# Nanobody substitutions against a Vitis glutaredoxin domain-containing protein

Target, a glutaredoxin domain-containing protein from Vitis: MKCGITLTLFVLTASLCLPSSAAADHSSSDAAADFVKKTISSHKIAIFSKSYCPYCKRAKAVFKELNQVPYVVELDQREDGWNIQDALSGMVGRRTVPQVFINGKHIGGSDDTVEAYQSGDLAKLLGIAEEDSDDL

Starting nanobody, numbered sequentially like the target: QVQLQESGGGLVQAGGSLRLSCAASGSLSSITVMGWYRQAPGKQRELVAAILYDGDTKYANSVKGRFTISRDNAANTVYLQMNSLKPEDTAVYYCNVDDDEGGTSYIEYWGQGTQVTVSS

Predicted complex (target, then binder):
Amino acid sequence: MKCGITLTLFVLTASLCLPSSAAADHSSSDAAADFVKKTISSHKIAIFSKSYCPYCKRAKAVFKELNQVPYVVELDQREDGWNIQDALSGMVGRRTVPQVFINGKHIGGSDDTVEAYQSGDLAKLLGIAEEDSDDL
Amino acid sequence: QVQLQESGGGLVQAGGSLRLSCAASGSLSSITVMGWYRQAPGKQRELVAAILYDGDTKYANSVKGRFTISRDNAANTVYLQMNSLKPEDTAVYYCNVDDDEGGTSYIEYWGQGTQVTVSS
């Protein structure tokens, strides 16, 4: 099926001529975006990470200190890791690691996680906050 | 700012060898990770190999024993020696660097890619 002029009416003529490669690329991109959305919505704490990244280790250490176990996606250890990071960057506007989510809310990176921890906001988001006045 | 320049791609017959090089302009930190990805038409971009500043390496299973990554920290250059090439190794190969951004995150840099074509 060659690119013909039979349906010159619409911008969508490319979809009639070359469906397989474009469909495969869109399918892979959609799958990565779906994975990111499901990961964020399905886990109390989600961290998109690279195993060799010291800032990713710092973010994980915050949750360890709170006796919390995050769901960690190590992008460097997955065959689809590039596609996942590409989809994630479209959602958060940055192509950096780590990226931390709690209860579906984007916390940010390592510095944002540490700041939220130090302010007590992280514990509140996690539902483990002891009132600061109780501990005074 | 880091800019990456790949070289060494080309056409080679199955069973042959190629060596890719990628030079980074600018300064890289002591925690950089350099590597190679590849993308065949209609496929996802995939990791081929990575090397840490201290020389630790990681390889995709499909290239273990055939490909060797190395780096020259003084030259800010990463290499990929590709031996026993197969037609399925045909792809655009991209140089990749993860490096420190502001002491808080890793940011990635990419080269423009170099074509490797393995004929049967």
């Amino acid at each position: 099926m060659k690119c013909g002029i039979t349906l010159t009416l619409f911008v969508l003529t490319a979809s009639l001529c070359l469906p397989s490669s474009a469909a495969a690329d869109h399918s892979s991109s959609d799958a990565a975006a779906d994975f990111v959305k499901k990961t964020i919505s399905s886990h109390k704490i989600a961290i998109f990470s690279k195993s060799y990244c010291p800032y990713c280790k710092r973010a994980k250490a915050v949750f360890k200190e709170l006796n919390q176990v995050p769901y960690v996606v190590e992008l460097d250890q997955r065959e689809d890791g590039w596609n996942i990071q590409d989809a994630l960057s479209g959602m958060v506007g940055r192509r950096t690691v780590p990226q931390v989510f709690i209860n579906g809310k984007h916390i940010g990176g390592s510095d944002d996680t540490v700041e939220a921890y130090q302010s007590g906001d992280l514990a509140k988001l996690l539902g483990i906050a002891e009132e600061d006045s109780d501990d005074l | 700012q880091v800019q990456l320049q790949e070289s060494g791609g080309g056409l080679v017959q199955a069973g042959g060898s190629l060596r890719l090089s990628c030079a980074a302009s600018g300064s890289l930190s002591s925690i950089t990770v350099m590597g190679w990805y590849r993308q065949a038409p209609g496929k996802q971009r995939e990791l081929v190999a990575a090397i840490l500043y201290d020389g630790d390496t990681k390889y995709a299973n499909s290239v273990k024993g055939r490909f060797t990554i190395s780096r020259d920290n003084a030259a800010n250059t990463v290499y990929l020696q590709m031996n026993s090439l197969k037609p399925e190794d045909t792809a655009v190969y991209y140089c990749n660097v993860d490096d420190d951004e502001g002491g808080t995150s890793y940011i990635e840099y990419w080269g423009q890619g170099t074509q490797v074509t393995v004929s049967s």

All structures and binding changes here are model predictions, not observations.

## Step 1: D98H+G103F+S105T+Y106F

Were the binder to take on these four CDR3 substitutions, the predicted result would be a large loss of binding. Originally, D98 forms a salt bridge with target K50 and a hydrogen bond with target Y52, G103 grazes target Y55 and R58, S105 rests on target T96, and Y106 covers target Y52 to Y55. The variant has no reliable pose. Losing the D98 charge may contribute, but the four effects cannot be separated.

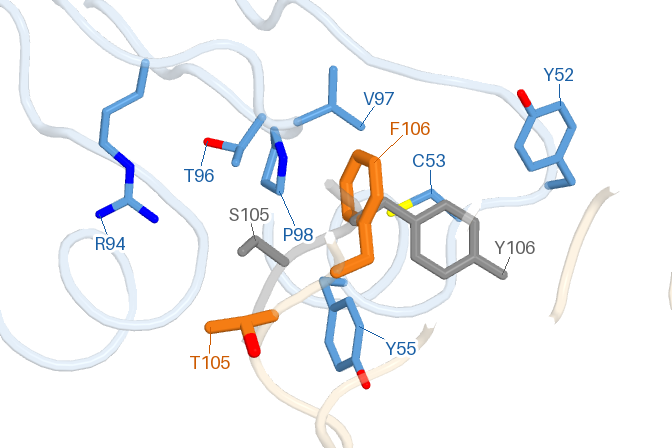
Y106F and S105T overlaid on the earlier pose near target Y52, Y55 and T96, with old side chains gray, new ones orange and target residues blue. Here and below, any dashes link polar atoms that lie close in one sampled model; some don't hold up in repeat predictions, and the text doesn't count them.

## Step 2: E108D

By the model's reckoning, the E108D variant is a much stronger binder than the starting design. In CDR3, E108 bridges to target K50 and R95 and packs against the latter. The shorter aspartate keeps only the R95 salt bridge, while binder I107 gains packing on R95 and framework E46 comes near the like-charged target E79. The shorter acid may let the loop settle better, though the contacts do not explain so large a gain. E108D is carried forward.

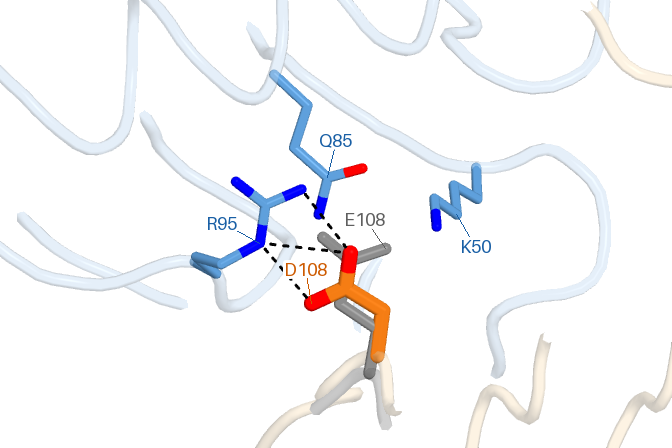
E108D with target K50, Q85 and R95.

## Step 3: K58V+T104S+S105E+D108E

This combination is worth a look, because it is predicted to impair binding greatly. In CDR2, V58 trades lysine's salt bridge and hydrogen bond with target D76 for packing on target Y52. S104 still touches target D111, E105 adds polar bonds to target R94 and T96, and E108 still pairs with target R95. However, binder I31 leaves target P54 and Y55, and D98 stops packing on target Y52. These losses, or the reversal of step 2, may outweigh the new bonds.

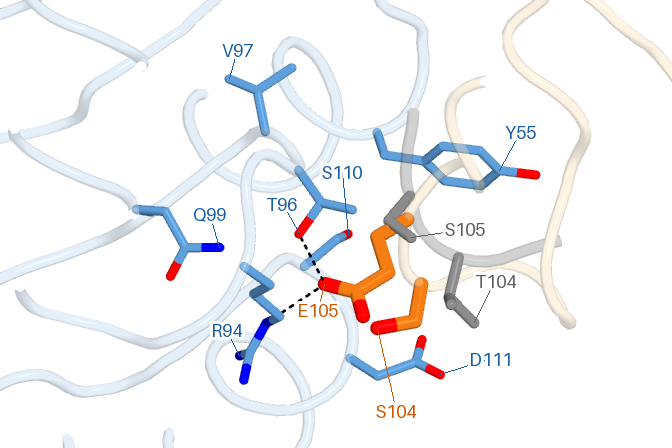
S105E and T104S with target R94, T96 and D111.

## Step 4: D98Y+T104R+I107L+D108E

It seems from the model that this variant binds far less strongly than the best design so far. It alters the CDR3 residues that engage target K50 and Y52 (D98), D111 (T104), and R95 and T96 (I107, with D108 on R95). Arginine could in principle pair with target D111, but no dependable pose emerges, and no single substitution can be blamed.

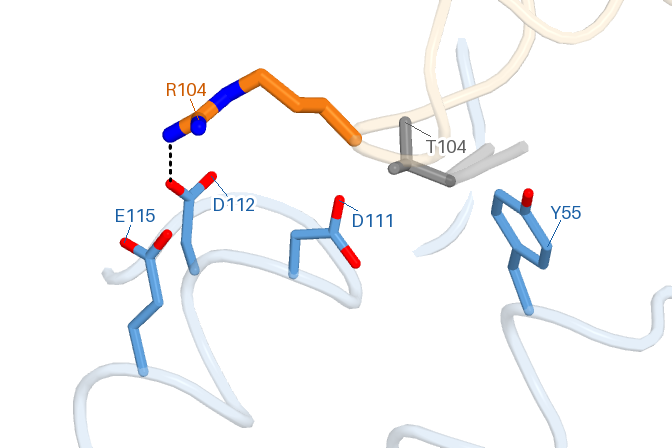
T104R with target Y55, D111, D112 and E115.

## Step 5: Y106I

Comment on Y106I: seems to help predicted binding. The CDR3 tyrosine lies across target Y52, C53, P54 and Y55, whereas isoleucine packs on C53, Y55 and V97 and keeps the backbone hydrogen bond to V97. A compact, branched side chain plausibly fits this hydrophobic spot better, even though binder K58 loses its salt bridge to target D76. Y106I is kept.

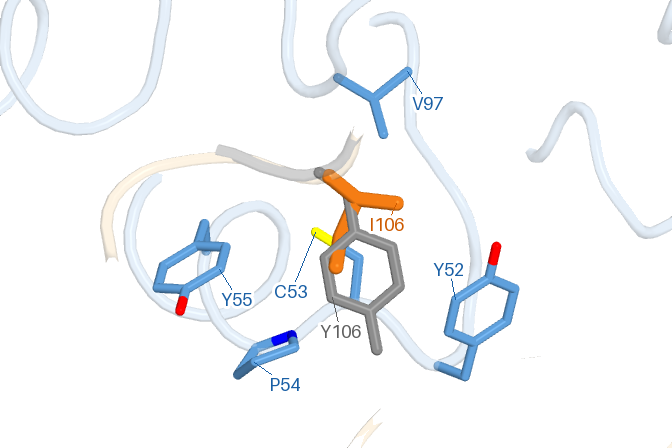
Y106I with target Y52, C53, P54, Y55 and V97.

## Step 6: L52V+K58I+G103S+S105G

Were the binder to adopt these four substitutions, the expected result would be an improvement in binding. In CDR2, L52 only brushes target Y52 and K58 bonds to the target D76 backbone; V52 and I58 both pack on the Y52 ring. In CDR3, G103 scarcely reaches target Y55, whereas S103 hydrogen-bonds to target D111, both backbone to backbone and through a further bond. G105 gives up serine's packing on target T96 and only skims Y55, V97 and P98.

Elsewhere, binder Y53 gains contacts with target Y52 and P54, and E101 with target T96, while T104 stops packing on target D111. Better burial of target Y52 and a better anchored loop could both contribute. All four are carried forward, with credit going to the group.

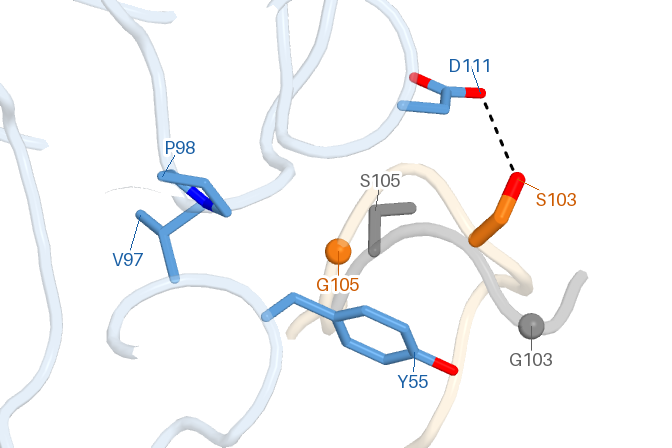
G103S and S105G near target Y55, V97, P98 and D111, with the old binder overlaid on the new pose.

## Step 7: G102D+G105V+I106N+I107L

By the model's reckoning, this variant is a much weaker binder than the best design so far, and its placement is uncertain. Beforehand, the G102 backbone bonds to target Y55, I106 packs on target Y52, C53, Y55 and V97, and I107 lies on target R95 and T96. Replacing two glycines may restrict the loop, and asparagine brings a polar group into a hydrophobic site, but neither effect is isolated.

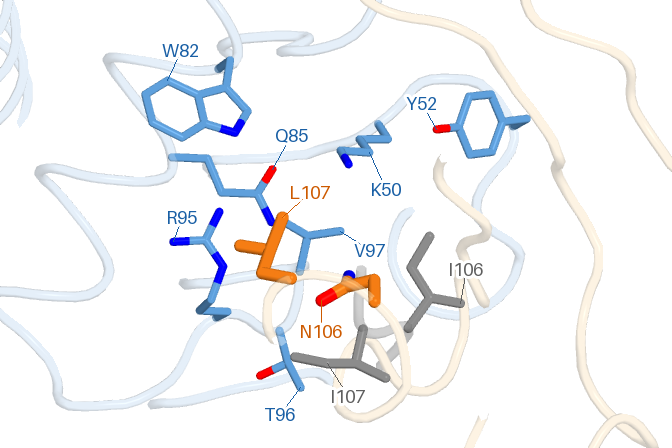
I106N and I107L overlaid on the earlier pose near target Y52, R95, T96 and V97.

## Step 8: G105W

G105W merits a look, because it sharply impairs predicted binding. Where glycine makes little contact, tryptophan spreads over target Y52 to Y55 and V97 and forms a backbone hydrogen bond with V97. That is the patch binder I106 occupies in the best design so far. Meanwhile, binder S103 and T104 lose backbone bonds to target D111 and S110, and E101 leaves target T96. The ring apparently gains its contacts by rearranging the loop.

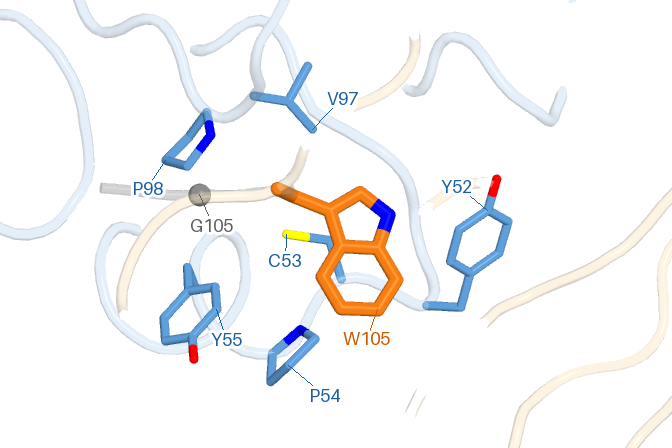
G105W with target Y52, C53, P54, Y55, V97 and P98.

## Step 9: D108W

The D108W variant seems, in the model, to bind far less strongly than the best design so far. It replaces the salt bridge partner of target R95 with a large neutral ring, and no trustworthy pose results. Since even glutamate fares worse than aspartate here, both size and charge probably matter.

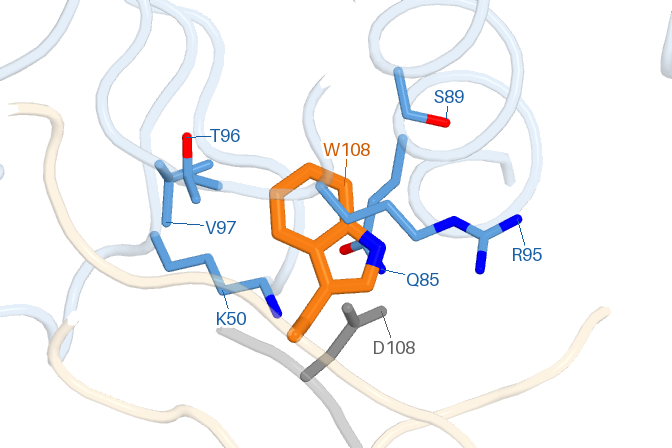
D108W with target K50, Q85 and R95.

## Step 10: I106K

Comment on I106K: seems to hurt predicted binding badly. Isoleucine sits among target Y52, C53, Y55 and V97, while the lysine variant cannot be placed with confidence. Burying a charge among these uncharged residues is a likely cost.

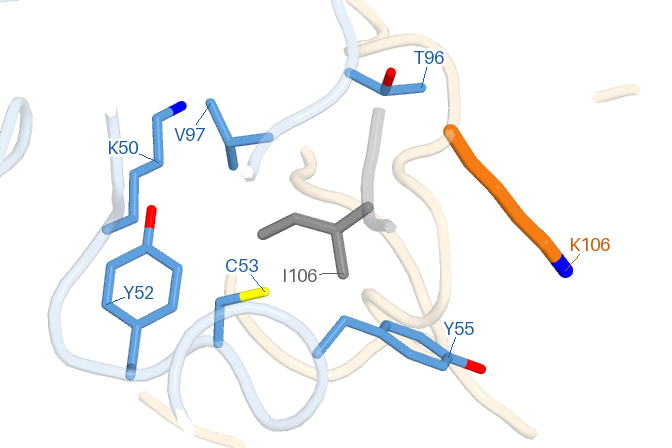
I106K overlaid on the earlier pose near target Y52, C53, Y55 and V97.

## Step 11: E101V

Were the binder to take on E101V, the modelled result would be a large loss of binding. This CDR3 glutamate packs on target T96, and the valine variant has no settled pose. That contact alone does not explain the drop. The negative charge may suit nearby target R94, its salt bridge partner in the starting design.

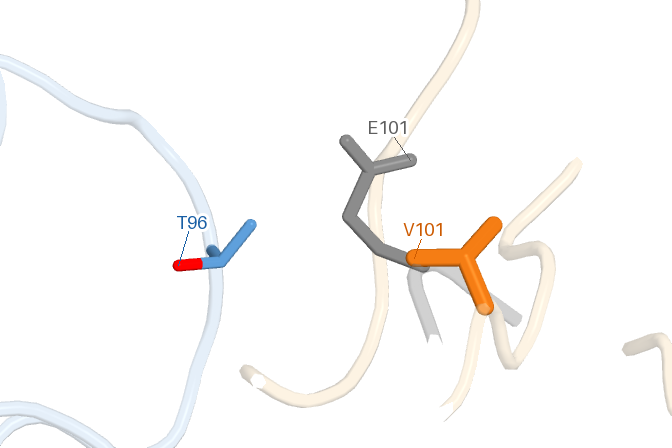
E101V with target T96.

## Step 12: V52F

By the model's reckoning, V52F gives a much weaker binder than the best design so far. Binder V52 packs on target Y52, as do binder V33 and I58. With phenylalanine the pose becomes unreliable, perhaps because this cluster has no room for another ring.

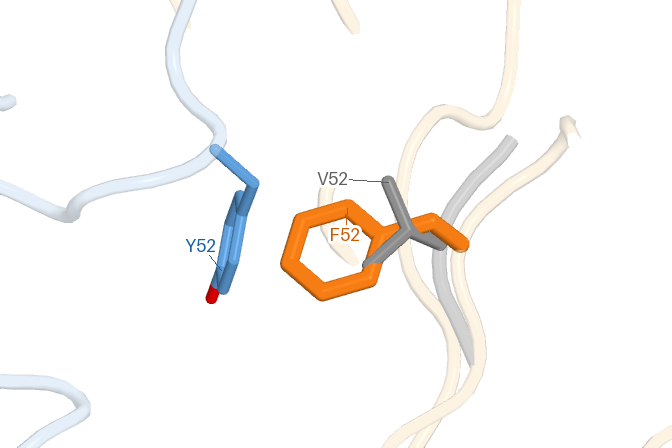
Binder V52F overlaid on the earlier pose beside target Y52.

## Step 13: D98Y

D98Y is worth a look, because on its own it greatly impairs predicted binding. Aspartate pairs with target K50 and both hydrogen-bonds to and packs on target Y52. Tyrosine removes the charge and adds bulk, either of which could explain why no convincing pose is found.

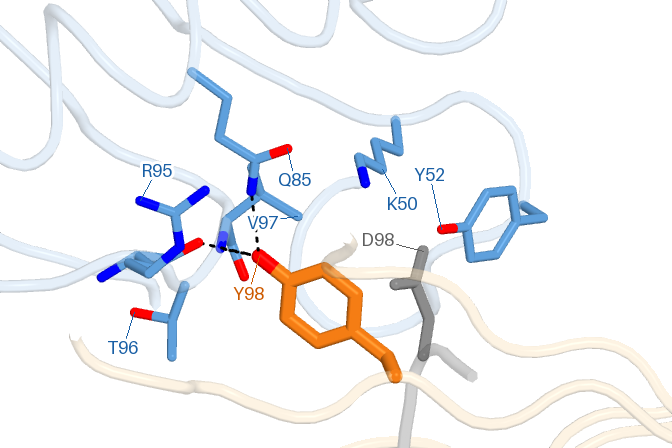
D98Y with target K50, Y52 and R95.

## Step 14: D98E

It seems that the D98E variant also binds far less strongly than the best design so far, as modelled. Glutamate keeps the charge and adds just one methylene, yet the pose is again uncertain. This suggests that engaging target K50 and Y52 together depends on aspartate's exact reach.

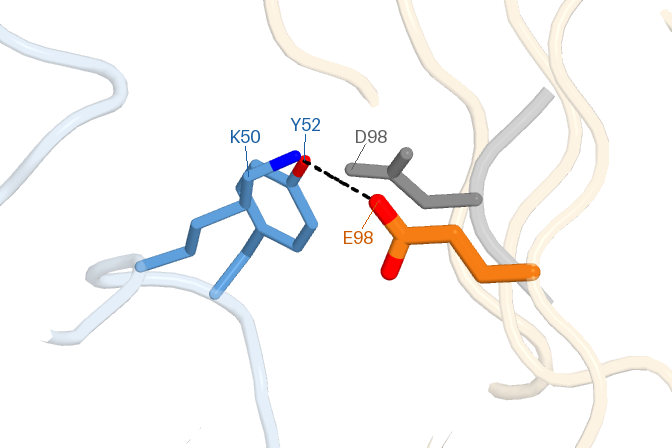
D98E with target K50 and Y52.

## Step 15: G105L

Comment on G105L: seems to hurt predicted binding severely. Leucine adds packing on target T96 that glycine lacks, and binder T104 regains packing on target D111. In exchange, binder E101 leaves target T96, G102 loses its bond to target Y55, and binder Y53 leaves target P54. As with tryptophan, bulk here appears to displace useful neighbors.

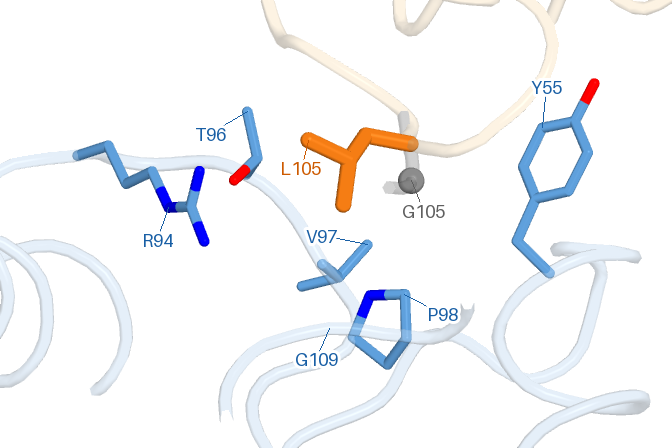
G105L with target Y55, T96, V97 and P98.

## Step 16: Y53L+D98S+D100E+D108G

Were the binder to accept these four substitutions, the predicted result would be a large loss of binding. They remove the acids paired with target K50 and R95, lengthen D100, which hydrogen-bonds to target Y55, and replace the CDR2 tyrosine that meets target Y52 and P54. No reliable pose remains. Losing both salt bridges is a plausible cause, though the individual effects are unresolved.

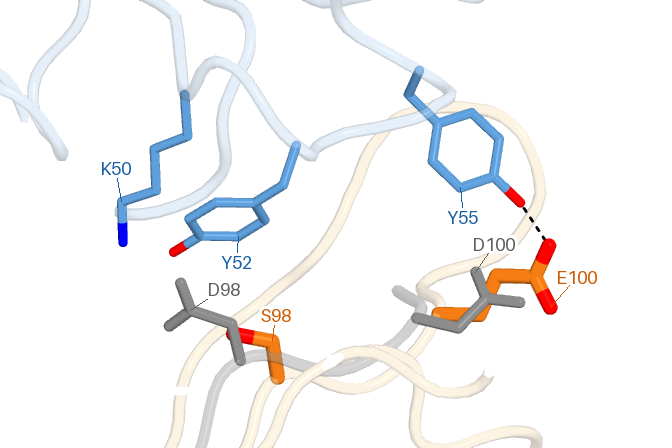
D98S and D100E with target K50, Y52 and Y55.

## The best design and what the target wants

The best design comes from step 6 and carries L52V+K58I+G103S+S105G+Y106I+E108D. It has a confidently modelled interface and is predicted to bind far better than the starting nanobody.

Final sequence: QVQLQESGGGLVQAGGSLRLSCAASGSLSSITVMGWYRQAPGKQRELVAAIVYDGDTIYANSVKGRFTISRDNAANTVYLQMNSLKPEDTAVYYCNVDDDEGSTGIIDYWGQGTQVTVSS

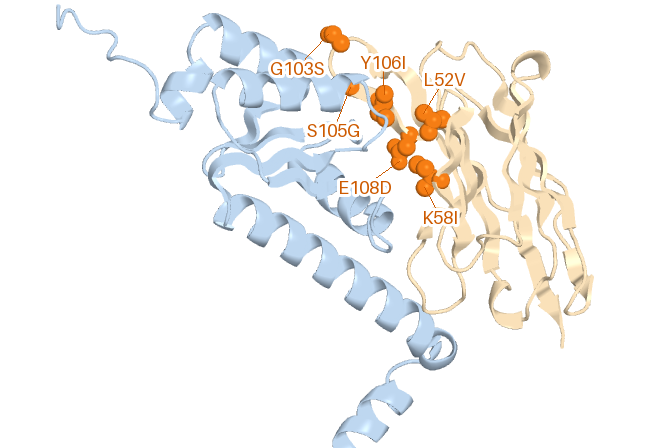
The final complex, with the target pale blue, the binder pale orange and side chains that differ from the start shown as orange spheres.

The predictions favor compact hydrophobic side chains around the target's Y52 to Y55 stretch and V97. Binder I106 fills the center and bonds to the V97 backbone, while binder V33, V52 and I58 surround target Y52, and binder I31 and Y53 meet target P54. Short acids suit the basic residues alongside: binder D98 for target K50, and D108 for target R95.

The favored CDR3 also keeps E101 and I107 on target T96, D100 and G102 on target Y55, and small polar residues at 103 and 104 for target S110 and D111, with glycine at 105. Framework Y37, R45 and W110 pack on target W82, though no step tests them.

In the binder, the predictions argue against bulk at 52 and 105, a positive charge at 106, valine at 101, and longer or aromatic replacements for the aspartates at 98 and 108.